The target is the Ig-like C2-type domain of human cell adhesion molecule 3.

Target sequence: PTAMIRPDPPHPREGQKLLLHCEGRGNPVPQQYLWEKEGSVPPLKMTQESALIFPFLNKSDSGTYGCTATSNMGSYKAYYTLN

Starting minibinder: DIVLDLLKDDPDVLEIVEDKEEGLHYIYYKNGILLIQISKDKKGRYSVAFADYKIDPKTKKGKLLDMRVINNLSEKELKKKIKKAIKRFKKLIN

Co-folded model of the target and the binder:
């Protein structure tokens, strides 16, 4: 099983809408997603939706993001560095 | 509000922040944050997700210690699970 965060669009730029999709191949379908930004507390969001949405991408959004996706059968974690 | 009622007498709670759209409470303790998310299906059955988030007292950085989901709960069972989760969390962060 593998996990990744997929940006959409794949090459994000300031001022664009960005979705980060928390995806897991071969893993159980998640019921909950927790999103974190490295160096920041608290966690950004805990939600049943698999994507983290940036409506208007800003320079301050730069950093390393992590998602933890879980169900009663298991969990997976992935990271993505946004520049 | 189930979470607020259960926590109203907890002297260790510093702050509770709510995200009503997600049914989510962030419960701040000195060395950690407990996240509790409650949802209900069309038939009135509850699900609850917990995230146990520890804050290192030296670095002030957070670390996710555990995340879990429990499904198919009555309101009574939900309250019991939340009480147990709070007790467990307080031990984990001390």
């Amino acid at each position: 099983p593998t996990a990744m965060i997929r940006p959409d669009p794949p090459h994000p730029r300031e001022g664009q809408k960005l979705l980060l999709h928390c995806e897991g191949r071969g893993n159980p379908v998640p019921q909950q997603y927790l999103w974190e930004k490295e160096g920041s507390v608290p966690p950004l969001k805990m939600t049943q939706e698999s994507a983290l949405i940036f409506p208007f991408l800003n320079k301050s959004d730069s950093g390393t993001y992590g998602c933890t996706a879980t169900s009663n059968m298991g969990s997976y974690k992935a990271y993505y560095t946004l520049n | 509000d189930i979470v607020l009622d259960l926590l109203k007498d907890d002297p260790d709670v510093l702050e509770i922040v709510e995200d009503k759209e997600e049914g989510l409470h962030y419960i701040y303790y000195k060395n950690g944050i407990l996240l509790i998310q409650i949802s209900k299906d069309k038939k009135g059955r509850y699900s609850v997700a917990f995230a146990d988030y520890k804050i290192d007292p030296k670095t002030k950085k957070g670390k996710l210690l555990d995340m879990r989901v429990i499904n198919n709960l009555s309101e009574k069972e939900l309250k019991k699970k939340i009480k147990k989760a709070i007790k467990r969390f307080k031990k984990l962060i001390n």

Nobody has measured binding here; every structure and outcome is a computed prediction.

Our first mutant is L64R, at a binder leucine that rests against the target's L34 and T68. It ranks worse than the starting design, which remains the incumbent. The binder can no longer be placed on the target with confidence, perhaps because a long, charged side chain suits this largely nonpolar contact poorly.

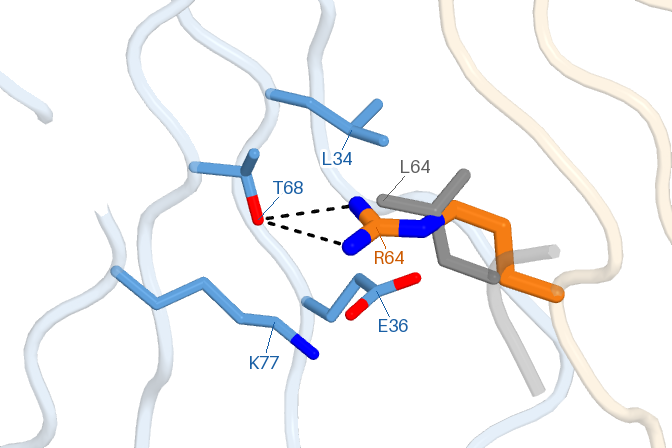
L64R near L34, E36 and T68, with the old side chain gray, the new one orange and target residues blue. Here and below, any dashes link polar atoms that lie close in one sampled model; the text counts only contacts that most of the models share.

Next comes E22W+Y53I. The binder's E22, in a loop, hydrogen-bonds to target T47, while Y53, on its fourth strand, hydrogen-bonds to target E36 and touches V41 and P43. The calculation disfavors the pair. W22 lies against target T47 and E49 without the hydrogen bond, I53 keeps only P43, and binder A49 picks up target M46. The lost polar contacts or the lost ring at 53 could be responsible.

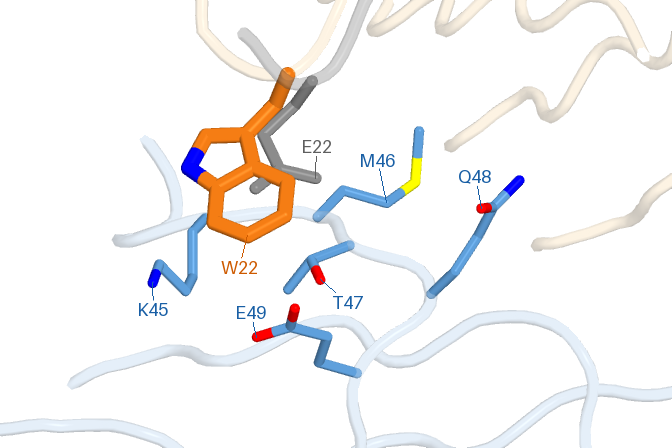
E22W beside target T47, Q48 and E49.

L35D+Y53F removes that tyrosine's hydroxyl and changes a third-strand leucine that covers target P43 and M46. This mutant comes out far behind, with no reliable placement on the target. The likelier culprit is aspartate, since burying a charge against proline and methionine is costly, but the replacements are not tested separately.

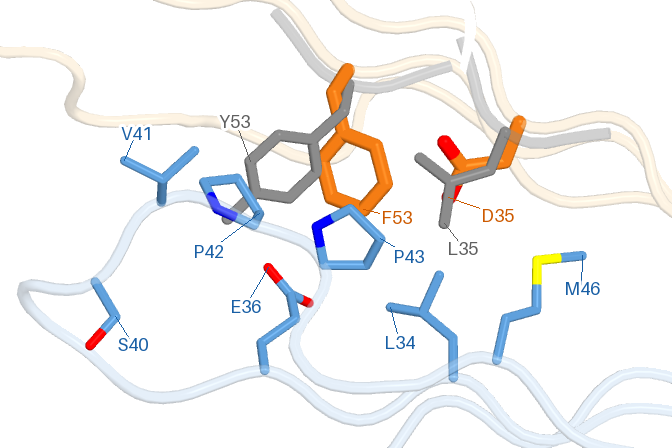
L35D+Y53F with target E36, V41, P43 and M46.

P11E alters a binder loop that has no steady contact with the target. It is predicted to be harmless, and the incumbent stays. The glutamate finds no lasting partner either. Elsewhere, binder S39 loses its hydrogen bond to target Q48, apparently at little cost.

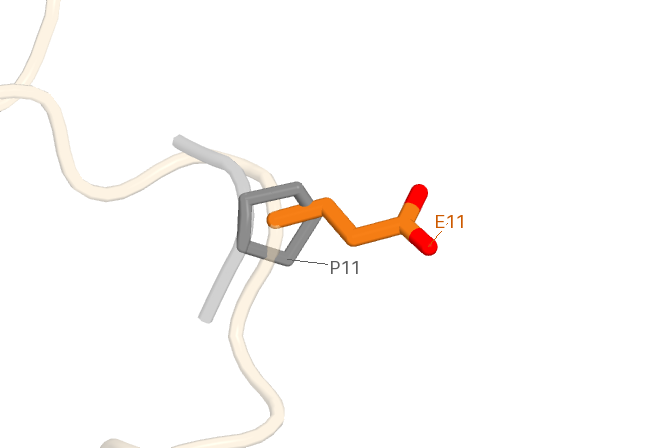
P11E, with no target residue near enough to draw.

K60R replaces a fifth-strand lysine that only grazes target V41. The ranking hardly moves. Arginine grazes the same residue, as we might expect from a swap that preserves charge at the rim of the interface.

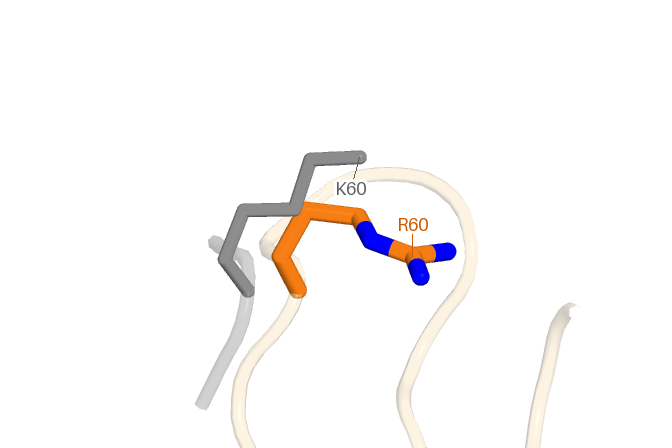
K60R, with no target residue within drawing range.

In Y26F+G62N, the second-strand tyrosine leans on target P42, and the fifth-strand glycine just brushes target V41. Together the replacements are predicted to be harmful. F26 keeps P42, while N62 contacts V41 and hydrogen-bonds to the backbone of target S40. Binder Y53 trades V41 for target L34, and binder E22 no longer nestles against target T47. The asparagine may crowd Y53, though we cannot exclude an effect of the missing hydroxyl.

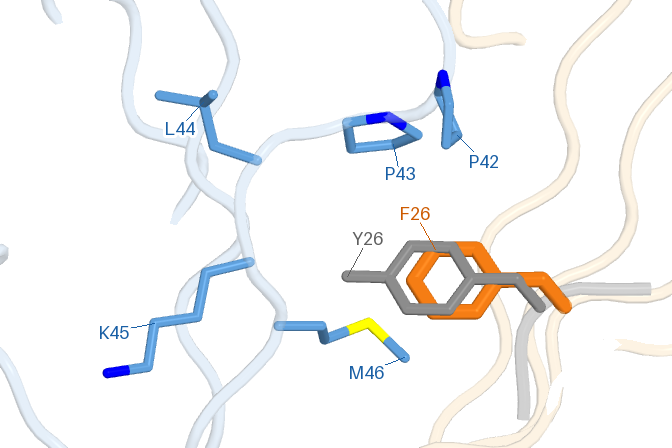
Y26F beside target P42 and P43.

Now take Q37E. This third-strand glutamine hydrogen-bonds to target Q32 and to the backbone of M46, a residue it also lies against. The mutant comes out about level. Glutamate makes only glancing contact with target Q32, M46, T47 and Q48, which suggests that the original hydrogen bonds add little.

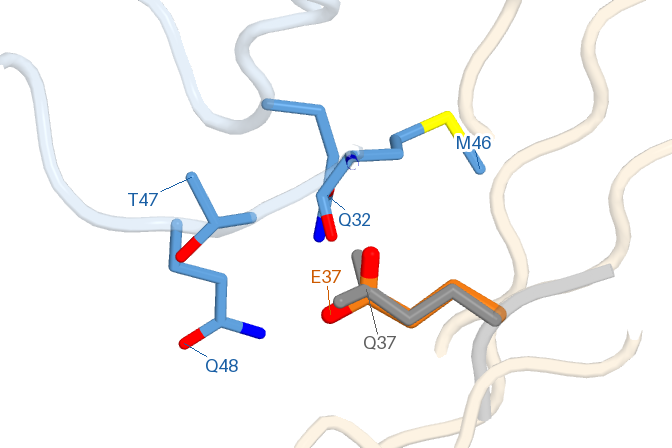
Q37E among target Q32, M46, T47 and Q48.

N71S shortens a fifth-strand residue that hydrogen-bonds to target Q31. The calculation shows no real preference. Serine bonds to the same partner, so either small polar side chain seems to serve.

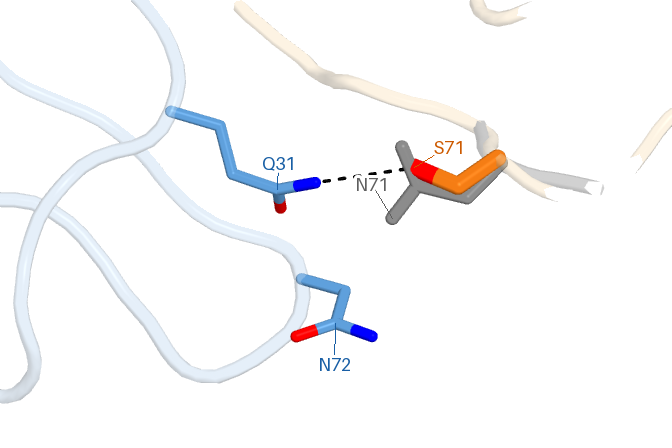
N71S near target Q31 and N72.

With Y53H, we change only the tyrosine that meets target E36, V41 and P43. This replacement is predicted to be harmless. Histidine keeps P43 and the hydrogen bond to E36, exchanging V41 for target L34. A smaller polar ring can apparently do much the same job.

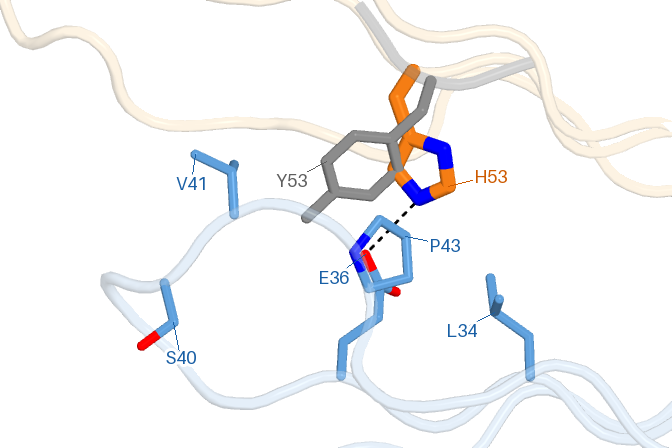
Y53H with target L34, E36, V41 and P43.

V69E puts an acid on the fifth strand, where valine touches target Q31, Q32 and T70. It ranks worse. Glutamate retains only Q32, and the hydrogen bonds from binder N71 to target Q31 and from binder S39 to target Q48 disappear. A carboxylate may prefer water to the surface that valine covered.

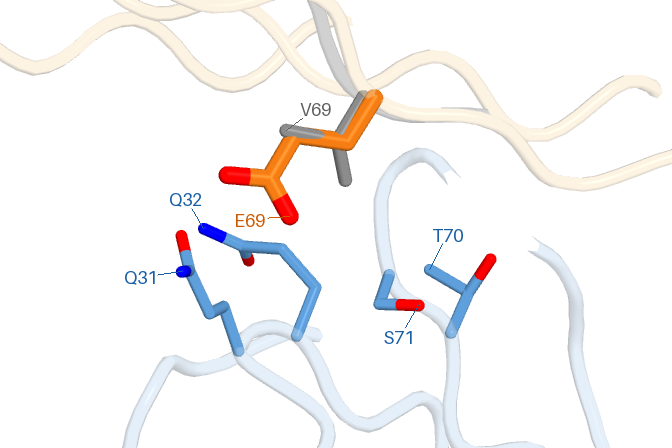
V69E facing target Q31, Q32 and T70.

L35Y+A49G enlarges the leucine over target P43 and M46 and trims a fourth-strand alanine that touches target Q32. The prediction is roughly a tie. Y35 keeps leucine's partners and adds target L34, while G49 scarcely reaches the target. Binder E22 and Q37 gain contacts with target Q48, but binder Y26 leaves P42, and hydrogen bonds to target E36 and the M46 backbone go. Gains and losses may cancel.

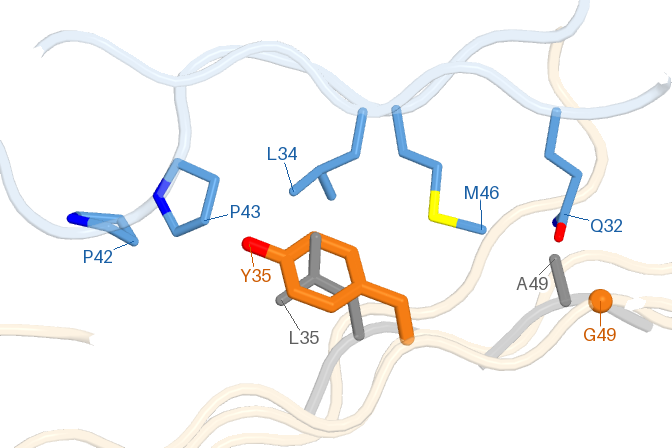
L35Y+A49G near target Q32, L34, P43 and M46.

Y53Q+L64I changes both the tyrosine at target E36, V41 and P43 and the leucine at target L34 and T68. It comes out behind in the prediction. The binder's position is too uncertain to read contacts from; losing the ring or introducing isoleucine's different branching could each disturb the fit.

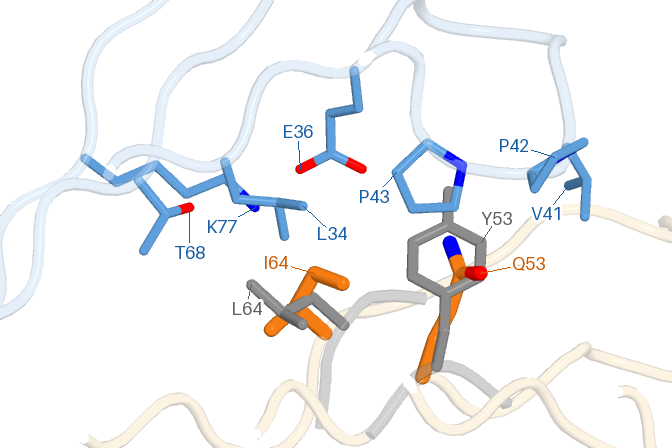
Y53Q+L64I with target L34, E36, P43 and T68.

S39N replaces the third-strand serine that hydrogen-bonds to target Q48. It ranks about the same as the incumbent. Asparagine merely skims target Q32 and Q48, another sign that this hydrogen bond is dispensable.

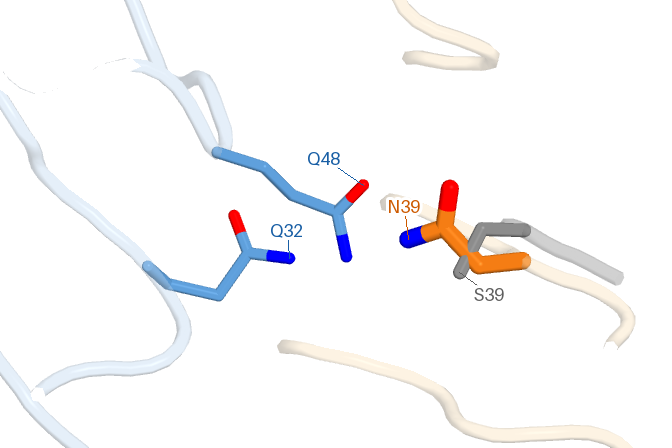
S39N beside target Q32 and Q48.

A49V+Y53S enlarges the alanine against target Q32 and shrinks the tyrosine against target E36, V41 and P43. The calculation strongly disfavors it and gives no trustworthy arrangement of the complex. Serine may leave P43 uncovered, valine may crowd Q32, or both. Our incumbent is still the starting design.

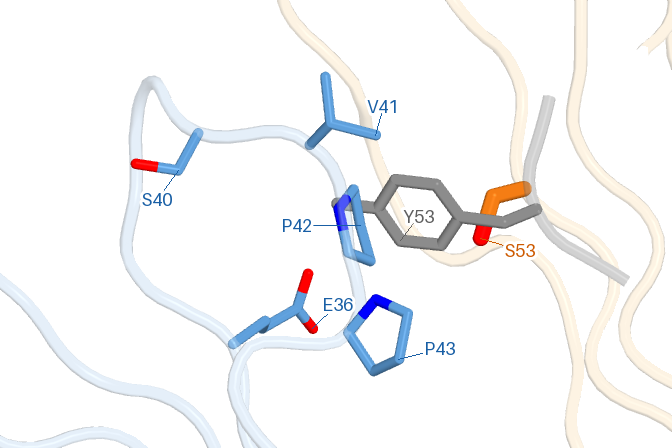
Y53S near target E36, V41 and P43.

M67L changes a fifth-strand methionine surrounded by target Q32, Y33, L34, M46, T68 and T70. It is predicted to be helpful and becomes the incumbent. Leucine keeps all those neighbors and adds a backbone hydrogen bond to T70, although binder E22 and S39 let go of target T47 and Q48. The shorter, less flexible side chain may let the strand settle closer.

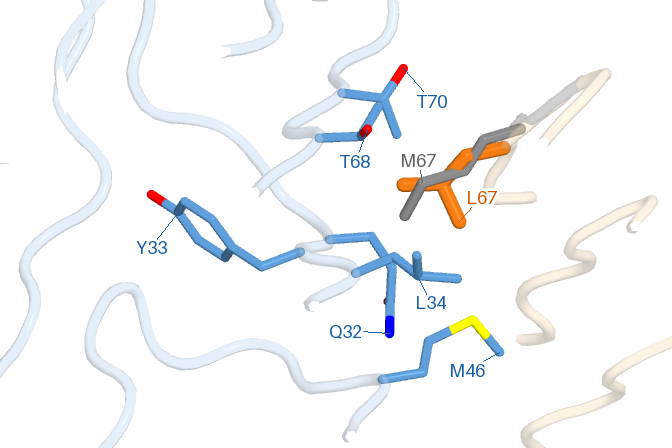
M67L among target Q32, Y33, L34, M46, T68 and T70.

On that background comes V69R, at a valine that now touches only target Q31. This mutant ranks better and is carried forward. Arginine lies along target Q31, Q32 and Q48, hydrogen-bonding to Q32 and Q48, while binder L24 loses target M46 and L67 loses its backbone bond. Arginine's reach and hydrogen-bond donors probably suit these glutamines in a way that the shorter glutamate, an acceptor tried before M67L, does not.

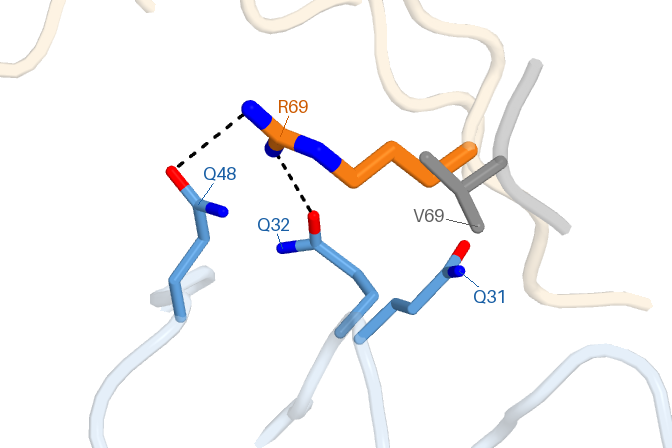
V69R with target Q31, Q32 and Q48.

Y26W+L35I builds on M67L+V69R, changing the tyrosine on target P42 and the leucine on target P43 and M46. The pair comes out ahead in the prediction and is kept. W26 spans P42 and P43, and I35 retains leucine's partners. Binder L24 and L67 pick up contact with M46, while Q37 loses its hold there and Y53 loses its hydrogen bond to target E36. A broad ring over the prolines is a plausible explanation, but either replacement could be responsible.

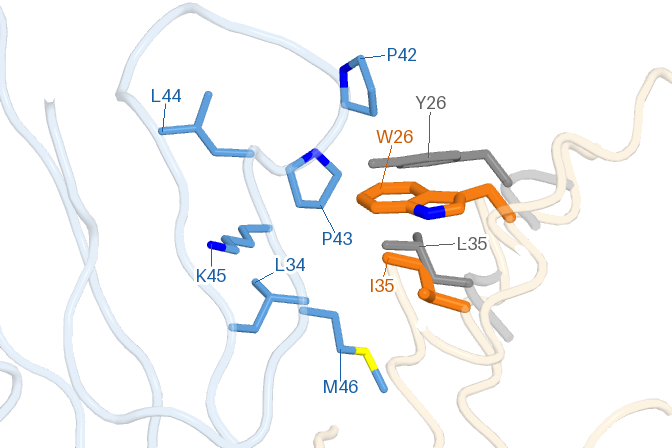
Y26W+L35I beside target P42, P43 and M46.

The best design overall is therefore Y26W+L35I+M67L+V69R, which ranks far better than the start and has a confidently predicted interface.

Final sequence: DIVLDLLKDDPDVLEIVEDKEEGLHWIYYKNGILIIQISKDKKGRYSVAFADYKIDPKTKKGKLLDLRRINNLSEKELKKKIKKAIKRFKKLIN

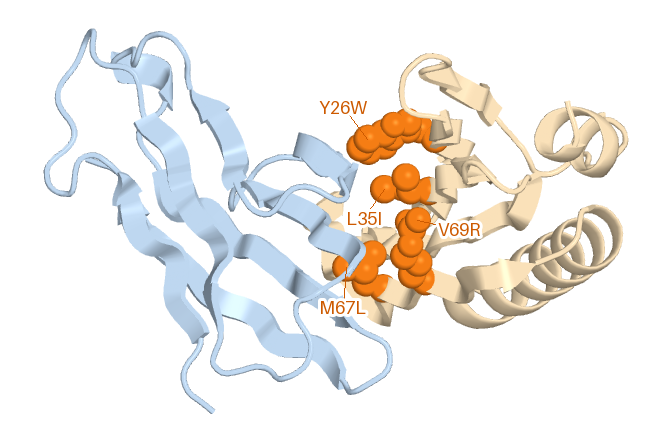
The final complex, with the target pale blue, the binder pale orange and side chains that differ from the start as orange spheres.

So what does this target want from a binder? The predictions favor a sheet with a nonpolar center: leucine at binder position 67, among target L34, M46 and T70, and leucine at 64, against target L34 and T68. They also favor covering target V41, P42, P43 and M46, as binder L24, W26, I33, I35, A51 and I55 do. Position 53 seems to need a ring against P43, with tyrosine and histidine about equal, although the replacements without a ring all come paired with another change.

At the polar edge, the predictions favor arginine at 69, reaching across target Q31, Q32 and Q48, with asparagine or serine nearby at 71. The hydrogen bonds from binder positions 22, 37, 39 and 53 appear expendable. The calculations argue against arginine at 64 and glutamate at 69 and, less certainly because the evidence comes from paired replacements, against an acid at 35 or losing the ring at 53.